Recognition of RsfS by a nanobody

The target is the ribosomal silencing factor RsfS from Membranihabitans, and the binder is a nanobody. In this account, structures and effects on binding are inferred by computation, not observed in experiments. Residues are numbered sequentially along each chain, without an antibody numbering scheme.

Target sequence: MQAKLREKVEYQREELNNFIVDSLQDSKAKDIVKFDLRNLQTPPTDFFIICEADSVTHVKAIAEHVEKDLKVDFHLLPANTDGKNNATWIALDYFTTIVHVFLRETREFYNLEGLWRDAAITEYDNE

Starting nanobody: DVQLQASGGGSVQAGGSLRLSCVASQNVSSFIALGWYRQVPGSQRERVALILGRVPGYAGSVEGRFTISRDNAKNSIYLQMNNLKPEDSAVYYCRADSNPGYWGQGTQVTVSS

Predicted starting complex, target first:
């Protein structure tokens, strides 16, 4: 019983993350990367999914597309959203996964890969 | 504008501990990124720790010794610094980012051998 519940939870996280990546690709987000944080000491969330765009208008459009797709297909609203006004960086908090949509130069400034060195990283094609 | 006031610096012997505090003029839960940076004269400001969303991350030189945290009720960001080394001596700055990002004034940490 407990092993089947853990498998179901893991499948749902994997399904959610794959759907988010597909939504980001559909909206032409670039350089999509997933950080698996579950092996870190006491992580407050399981995953980051990070991507970038070349303009503030495109950053906003990506975030809106992801929100709409998750609302329609997963009946899921973000627990929190940040950064929509200026949109050089938008964060969508889906509880187990936080999606970060960056303007390219903002992503370069933060250089997040160096901060979570023990995280498993998955890189996705720009398609 | 957001104002950030950093404090808690001082002098301590190697192996000692300090806790830095940074009080924000806005609710710290409204920021995408909350962080601590440090600077030694003649060098660029370097990132020490960051909370991104809800997830802390650390520079390799401080991992396991420093802990970043926030207290939403006190509108504050903290850096607990343990097992301090002389190379940790610097001016420490807090930063809060919600487009745009804001810097605190800085607080001096001096670690003597």
């Amino acid at each position: 019983m407990q092993a089947k519940l853990r498998e179901k939870v893991e499948y749902q996280r994997e399904e959610l993350n794959n759907f988010i990546v597909d939504s980001l690709q559909d909206s032409k987000a670039k350089d999509i990367v997933k950080f698996d944080l579950r092996n870190l000491q006491t992580p407050p969330t399981d995953f980051f999914i990070i991507c970038e765009a070349d303009s503030v208008t495109h950053v906003k459009a990506i975030a809106e597309h992801v929100e709409k797709d998750l609302k329609v297909d997963f009946h899921l609203l973000p627990a929190n959203t940040d950064g929509k006004n200026n949109a050089t960086w938008i964060a969508l908090d889906y509880f187990t996964t936080i999606v970060h949509v960056f303007l390219r130069e903002t992503r370069e400034f933060y250089n997040l890969e160096g901060l979570w060195r023990d995280a498993a990283i998955t890189e996705y094609d720009n398609e | 504008d957001v104002q950030l006031q950093a404090s808690g610096g001082g002098s301590v012997q190697a192996g000692g501990s300090l806790r830095l505090s940074c009080v924000a003029s806005q609710n710290v839960s409204s920021f995408i990124a909350l962080g601590w940076y440090r600077q030694v004269p003649g060098s660029q400001r370097e990132r020490v720790a960051l909370i991104l969303g809800r997830v802390p991350g650390y520079a390799g030189s401080v991992e396991g010794r420093f802990t970043i945290s926030r207290d939403n009720a006190k509108n504050s960001i903290y850096l607990q610094m343990n097992n301090l080394k002389p190379e940790d001596s610097a001016v420490y700055y807090c930063r809060a980012d919600s487009n745009p990002g804001y810097w605190g004034q800085g607080t001096q940490v001096t670690v003597s051998s």

The starting design sits across the target's strands and neighbouring helices and loops. In CDR1, I32 and A33 rest on the target's W89. In CDR2, L50, L52 and V55 cover a hydrophobic surface that includes the target's F48, Y110, L112, L115 and W116, while R54 forms a salt bridge with the target's D93. CDR3 meets the target's N86, T88, F109 and Y110, and the framework adds polar contacts through R47 and E63. This design is the first lead, and each mutant is made from the lead of the moment.

1. Should the binder carry L50V, its affinity for the target is predicted to fall. In the current lead, this CDR2 leucine lies against the target's helical residues Y110 and L115. The mutant has no dependable pose, but valine is shorter and probably cannot reach both partners. L50 stays.

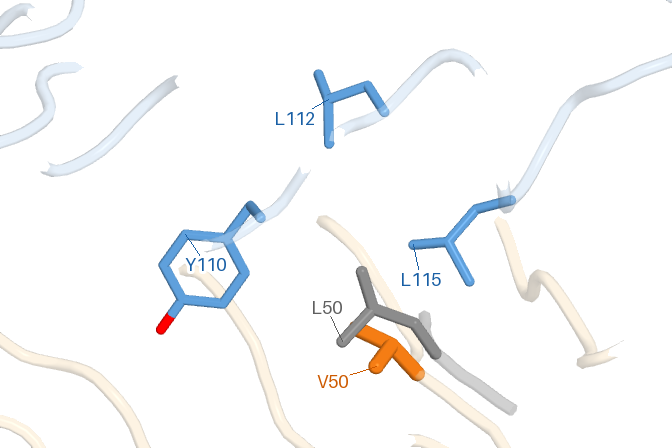
The L50V site with target Y110, L112 and L115, showing the old side chain in gray, the new one in orange and target residues in blue. In every panel, a dashed line is a polar contact in that particular model; a bond that most other predictions lack is treated as absent in the text.

2. The computed consequence of Y58K is weakened binding. Y58, in CDR2, hydrogen-bonds to the target's R117 through its own backbone, as lysine could in principle also do. The mutant cannot be placed reliably, so repulsion between lysine and that arginine is only a possible cause. Tyrosine is retained.

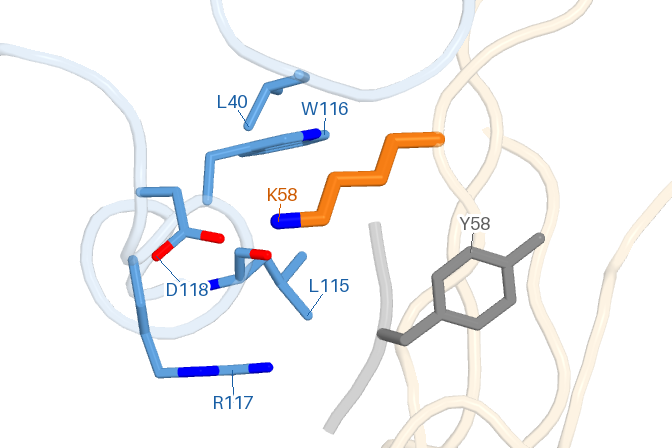
Y58K laid onto the earlier design's pose, near target L115, W116, R117 and D118.

3. With G57E in place, modelled binding is far weaker than for the current lead. This CDR2 glycine only grazes the target's L115 and W116. No trustworthy pose emerges for the mutant. Glutamate may crowd a charge against these nonpolar residues, or disfavor a backbone shape that glycine allows. The mutation is dropped.

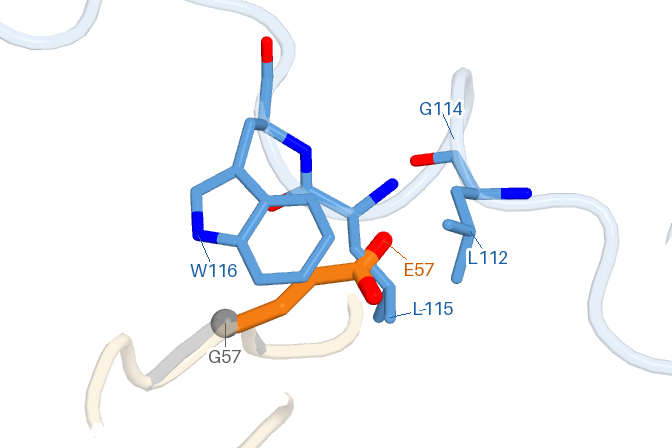
G57E laid onto the earlier design's pose, beside target L112, G114, L115 and W116.

4. Against the target, the V55L mutant is predicted to perform worse than the current lead. V55 of CDR2 nestles among the target's P44, T45, F48 and W116. Leucine is also hydrophobic but longer, and may not fit this niche, although the mutant's placement is too uncertain to tell. V55 is kept.

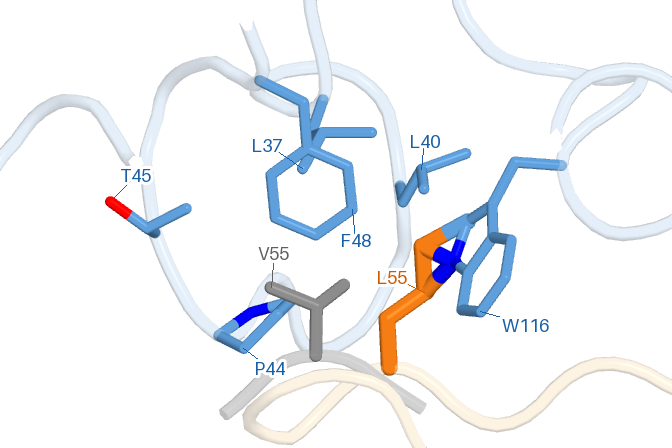
The V55L site among target P44, T45, F48 and W116.

5. Should the binder carry D97I, its computed affinity will drop. D97, in CDR3, both rests against the target's Y110 and hydrogen-bonds to it. The mutant's pose is unresolved, but an isoleucine side chain cannot make that bond, which is a likely cost. Aspartate remains.

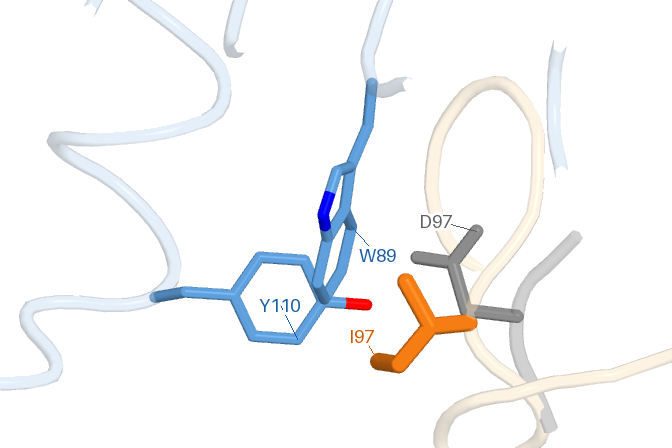
D97I laid onto the earlier design's pose, with target W89 and Y110.

6. The predicted consequence of G53V is greatly strengthened binding. Glycine at this CDR2 position has no lasting contact with the target, whereas valine packs against the target's strand residue I98, apparently filling vacant space with nonpolar surface. Elsewhere, the binder's N99 gains a hydrogen bond to the target's T106 but stops packing on N86. The binder's L50 and R95 also lose their packing on the target's Y110 and F109, respectively. The G53V mutant becomes the current lead.

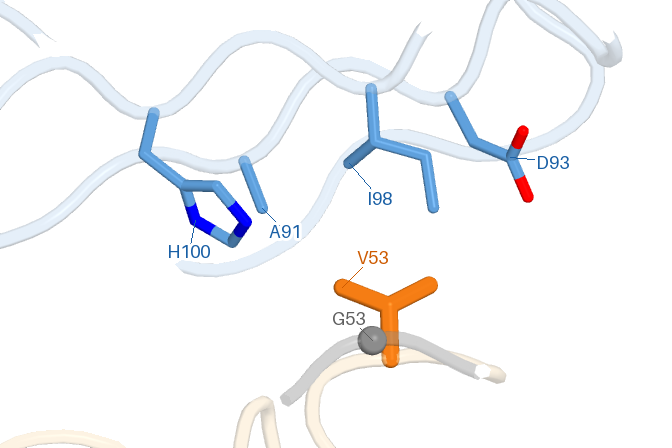
The G53V site facing target A91, D93, I98 and H100.

7. With S98V in place, binding is expected to be weaker than for the current lead. The CDR3 serine only brushes the target's T88 and W89, and valine makes similarly faint contact with the target's N86. Meanwhile the binder's I32 parts from the target's A91. The added hydrophobic bulk seems to find no partner, and S98 stays.

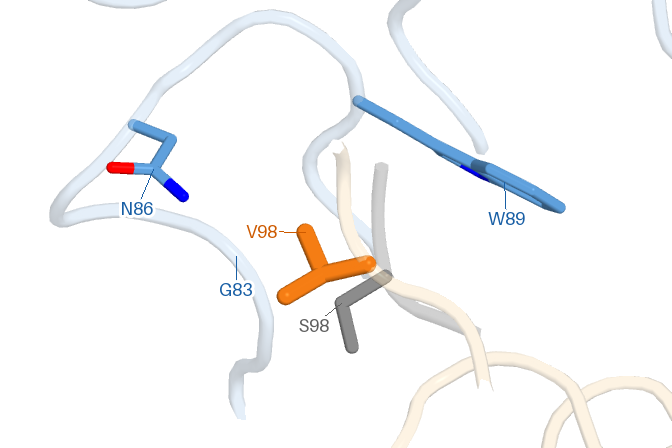
The S98V site near target G83, N86 and W89.

8. Against the target, the L52F mutant performs far worse in the model than the current lead. L52 of CDR2 occupies a pocket lined by the target's F48, W89, H100, L112 and W116. Phenylalanine keeps these partners and also reaches the target's F102 and Y110, while the binder's V53 and R95 pick up the target's H100 and F109. However, the binder's I32 leaves the target's A91, V55 leaves its T45, and R54 loses a hydrogen bond to the backbone of its F95. The ring is probably too large, displacing its neighbours even as it touches more of the pocket. It is not adopted.

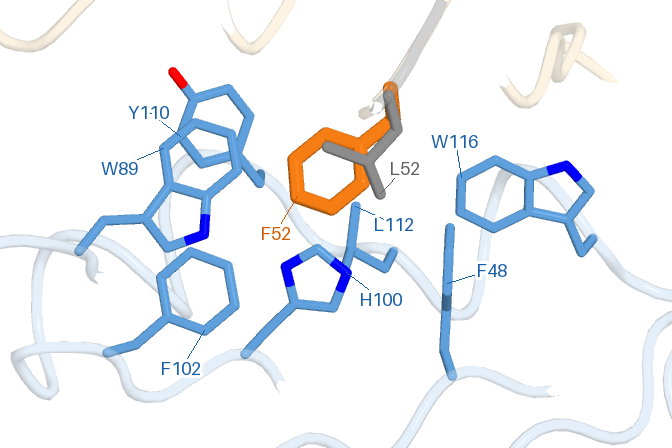
L52F among target F48, W89, H100, F102, Y110, L112 and W116.

9. Should the binder carry N99M, its affinity is expected to decline. In the current lead, this CDR3 asparagine hydrogen-bonds to the target's T88 and T106 and packs on T106 and Y110. Methionine preserves a backbone hydrogen bond to the target's N86 and lies against W89 and T106, but forfeits the bonds to the threonines. The binder's I32 again loses the target's A91. The site appears to prefer a polar side chain, and N99 is retained.

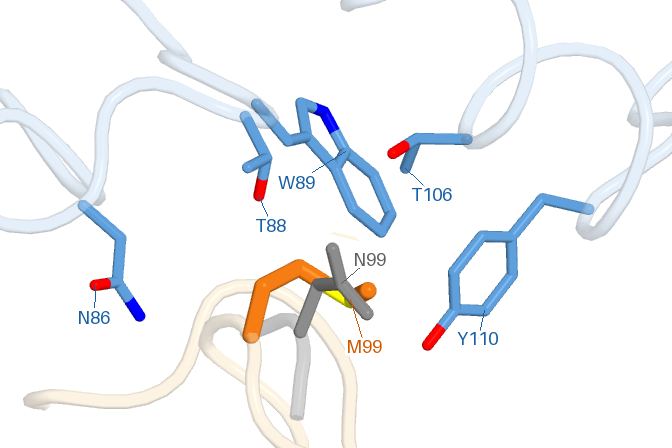
The N99M site with target N86, T88, W89, T106 and Y110.

10. The modelled consequence of L52I is much stronger binding. Isoleucine holds on to the target's F48, W89, L112 and W116, and exchanges H100 for L115. The binder's A33 and L50 now pack on the target's Y110, and framework Y37 meets the target's F109. In return, the binder's V55 gives up the target's T45, and N99 its bond to the target's T106. Isoleucine matches leucine in size but branches closer to the backbone, so the gain probably comes from a shape that lets the surrounding residues settle. G53V/L52I becomes the current lead.

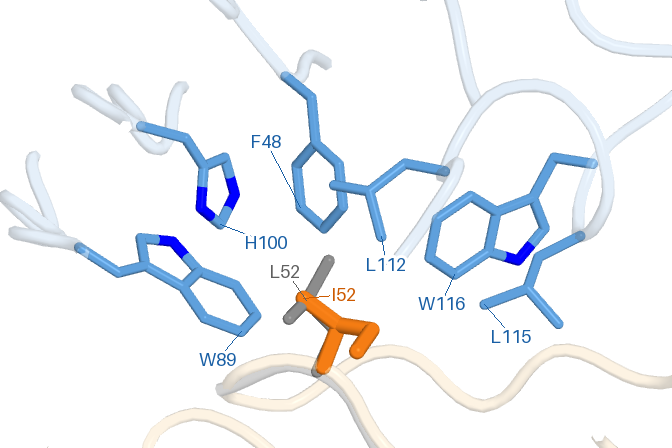
L52I among target F48, W89, H100, L112, L115 and W116.

11. With R95H in place, predicted binding is stronger than for the current lead. At the base of CDR3, arginine leans on the target's F109 and hydrogen-bonds to Y110. Histidine retains a bond to Y110 and packs against that residue instead of F109. A compact polar ring may suit the tyrosine better than a long, flexible, charged chain does. G53V/L52I/R95H becomes the current lead.

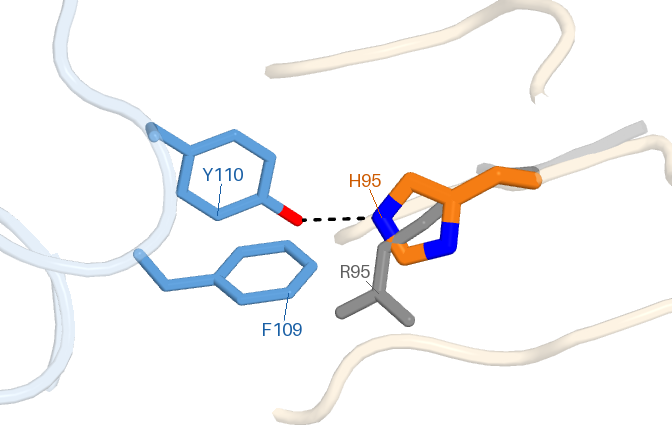
The R95H site beside target F109 and Y110.

12. Against the target, the N99H mutant is computed to be on par with the current lead. N99 now engages the target's N86, T88 and W89, largely through hydrogen bonds. Histidine instead packs on the target's F109 and makes a backbone hydrogen bond with Y110, while the binder's S98 comes to rest on the target's W89. The new contacts seem to offset those lost, and the lead is unchanged.

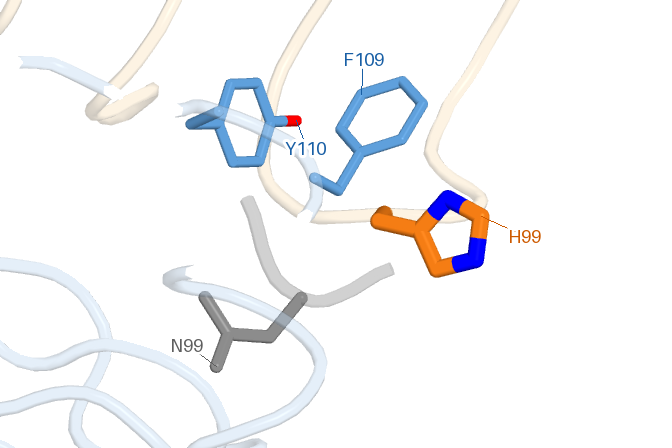
N99H with target F109 and Y110, the old binder laid onto the new pose.

13. Should the binder carry Y58R, its predicted affinity will fall sharply. The lead's tyrosine still makes its backbone hydrogen bond to the target's R117, and the mutant has no reliable pose. As with lysine, a positive charge replaces an aromatic ring near a target arginine. Either repulsion or loss of the ring could be responsible. Y58 stays.

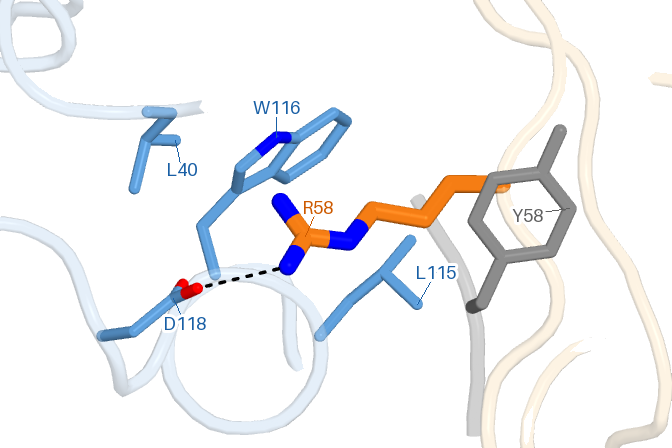
The Y58R site near target L40, L115, W116 and D118.

14. The expected consequence of R54K is preserved binding. Lysine keeps the salt bridge to the target's D93 and the packing on P44. It lacks arginine's hydrogen bonds to the target backbone at P44 and F95, but adds contact with the target's I98. This suggests that the charge matters more than the group carrying it. With no clear gain, R54 is kept.

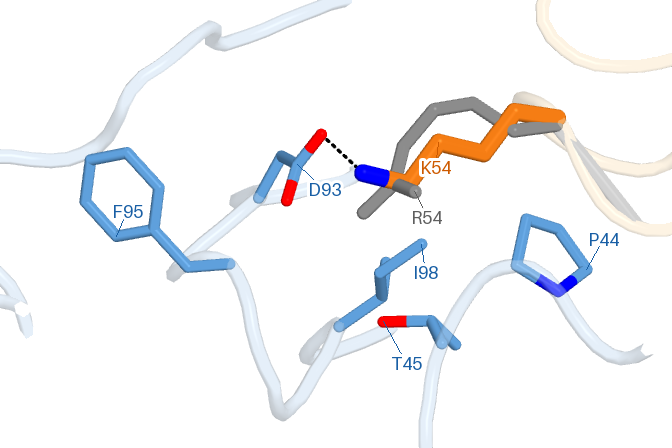
The R54K site with target P44, D93, F95 and I98.

15. With N99S in place, computed binding is about the same as for the current lead. Like asparagine, serine hydrogen-bonds to the target's N86 and T88. It reaches the target's G83 and the backbone of A87, while losing the bond to W89. The binder's V55 gains the target's L37, and A33 loses the target's Y110. A smaller polar residue appears to serve equally well, and the lead stands.

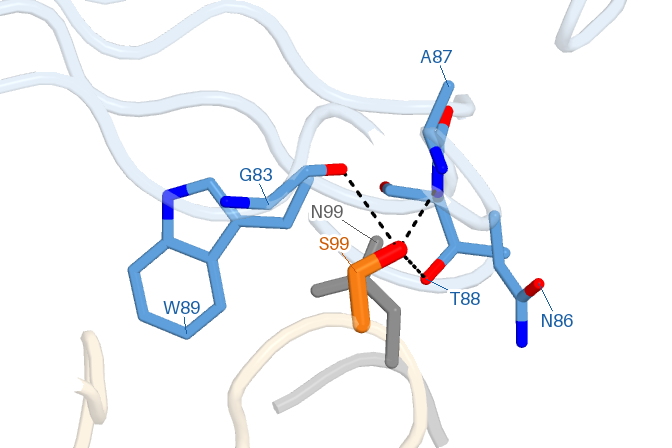
The N99S site along target G83, N86, A87, T88 and W89.

16. Against the target, the P56G mutant is predicted to do worse than the current lead. The backbone hydrogen bond from this CDR2 position to the target's W116 survives, although the binder's I32 loses the target's A91. The local contacts do not explain the decline, but glycine may loosen a loop that proline holds in shape. P56 is retained.

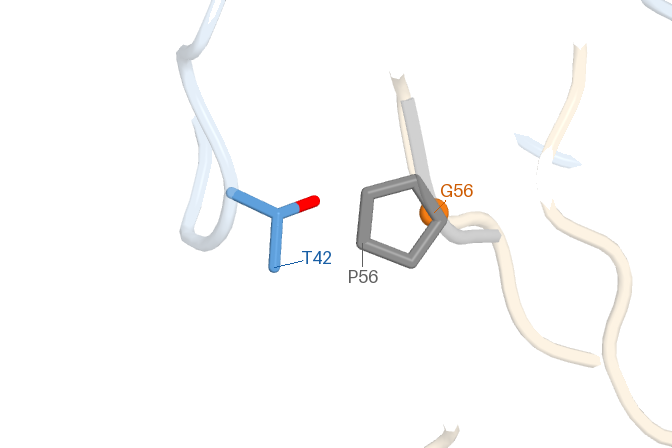
The P56G site with target T42.

The best design overall is G53V/L52I/R95H. It is predicted to bind far better than the starting nanobody, and its interface is modelled with confidence.

Final nanobody: DVQLQASGGGSVQAGGSLRLSCVASQNVSSFIALGWYRQVPGSQRERVALIIVRVPGYAGSVEGRFTISRDNAKNSIYLQMNNLKPEDSAVYYCHADSNPGYWGQGTQVTVSS

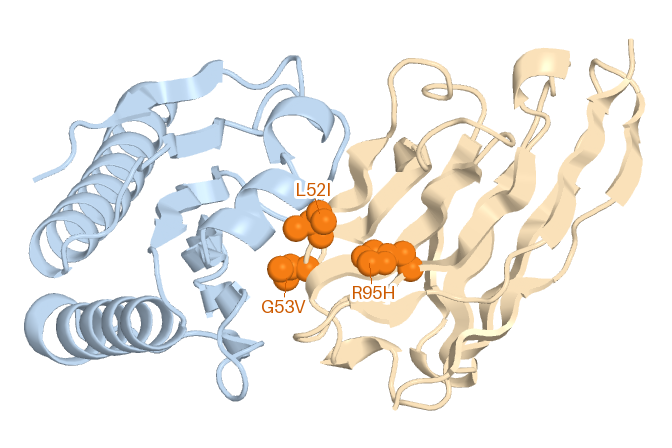
The whole final complex, with the target in pale blue, the binder in pale orange and the side chains that differ from the start as orange spheres.

For this target, the predictions favor a closely fitted hydrophobic CDR2. Binder position 52 does best with isoleucine, set among the target's F48, W89, L112, L115 and W116, and position 53 with valine against the target's I98. L50 and V55 are best left at their present size, and P56, G57 and Y58 are best preserved. Position 54 can carry either arginine or lysine opposite the target's D93.

Around this core, the predictions favor polar partners for the target's Y110, namely histidine at binder position 95 and aspartate at 97. Position 99 accepts asparagine, serine or histidine. The binder's I32 and A33 cover the target's W89, and the loss of contact between I32 and the target's A91 repeatedly accompanies weaker predicted binding. The framework completes the interface, with Y37 and W103 on the target's F109, R47 bonded to its backbone at Y110 and N111, and E63 paired with its R117. The predictions disfavor a bulky ring at binder position 52, glutamate at 57, positive charge at 58, and hydrophobic replacements at 97, 98 and 99.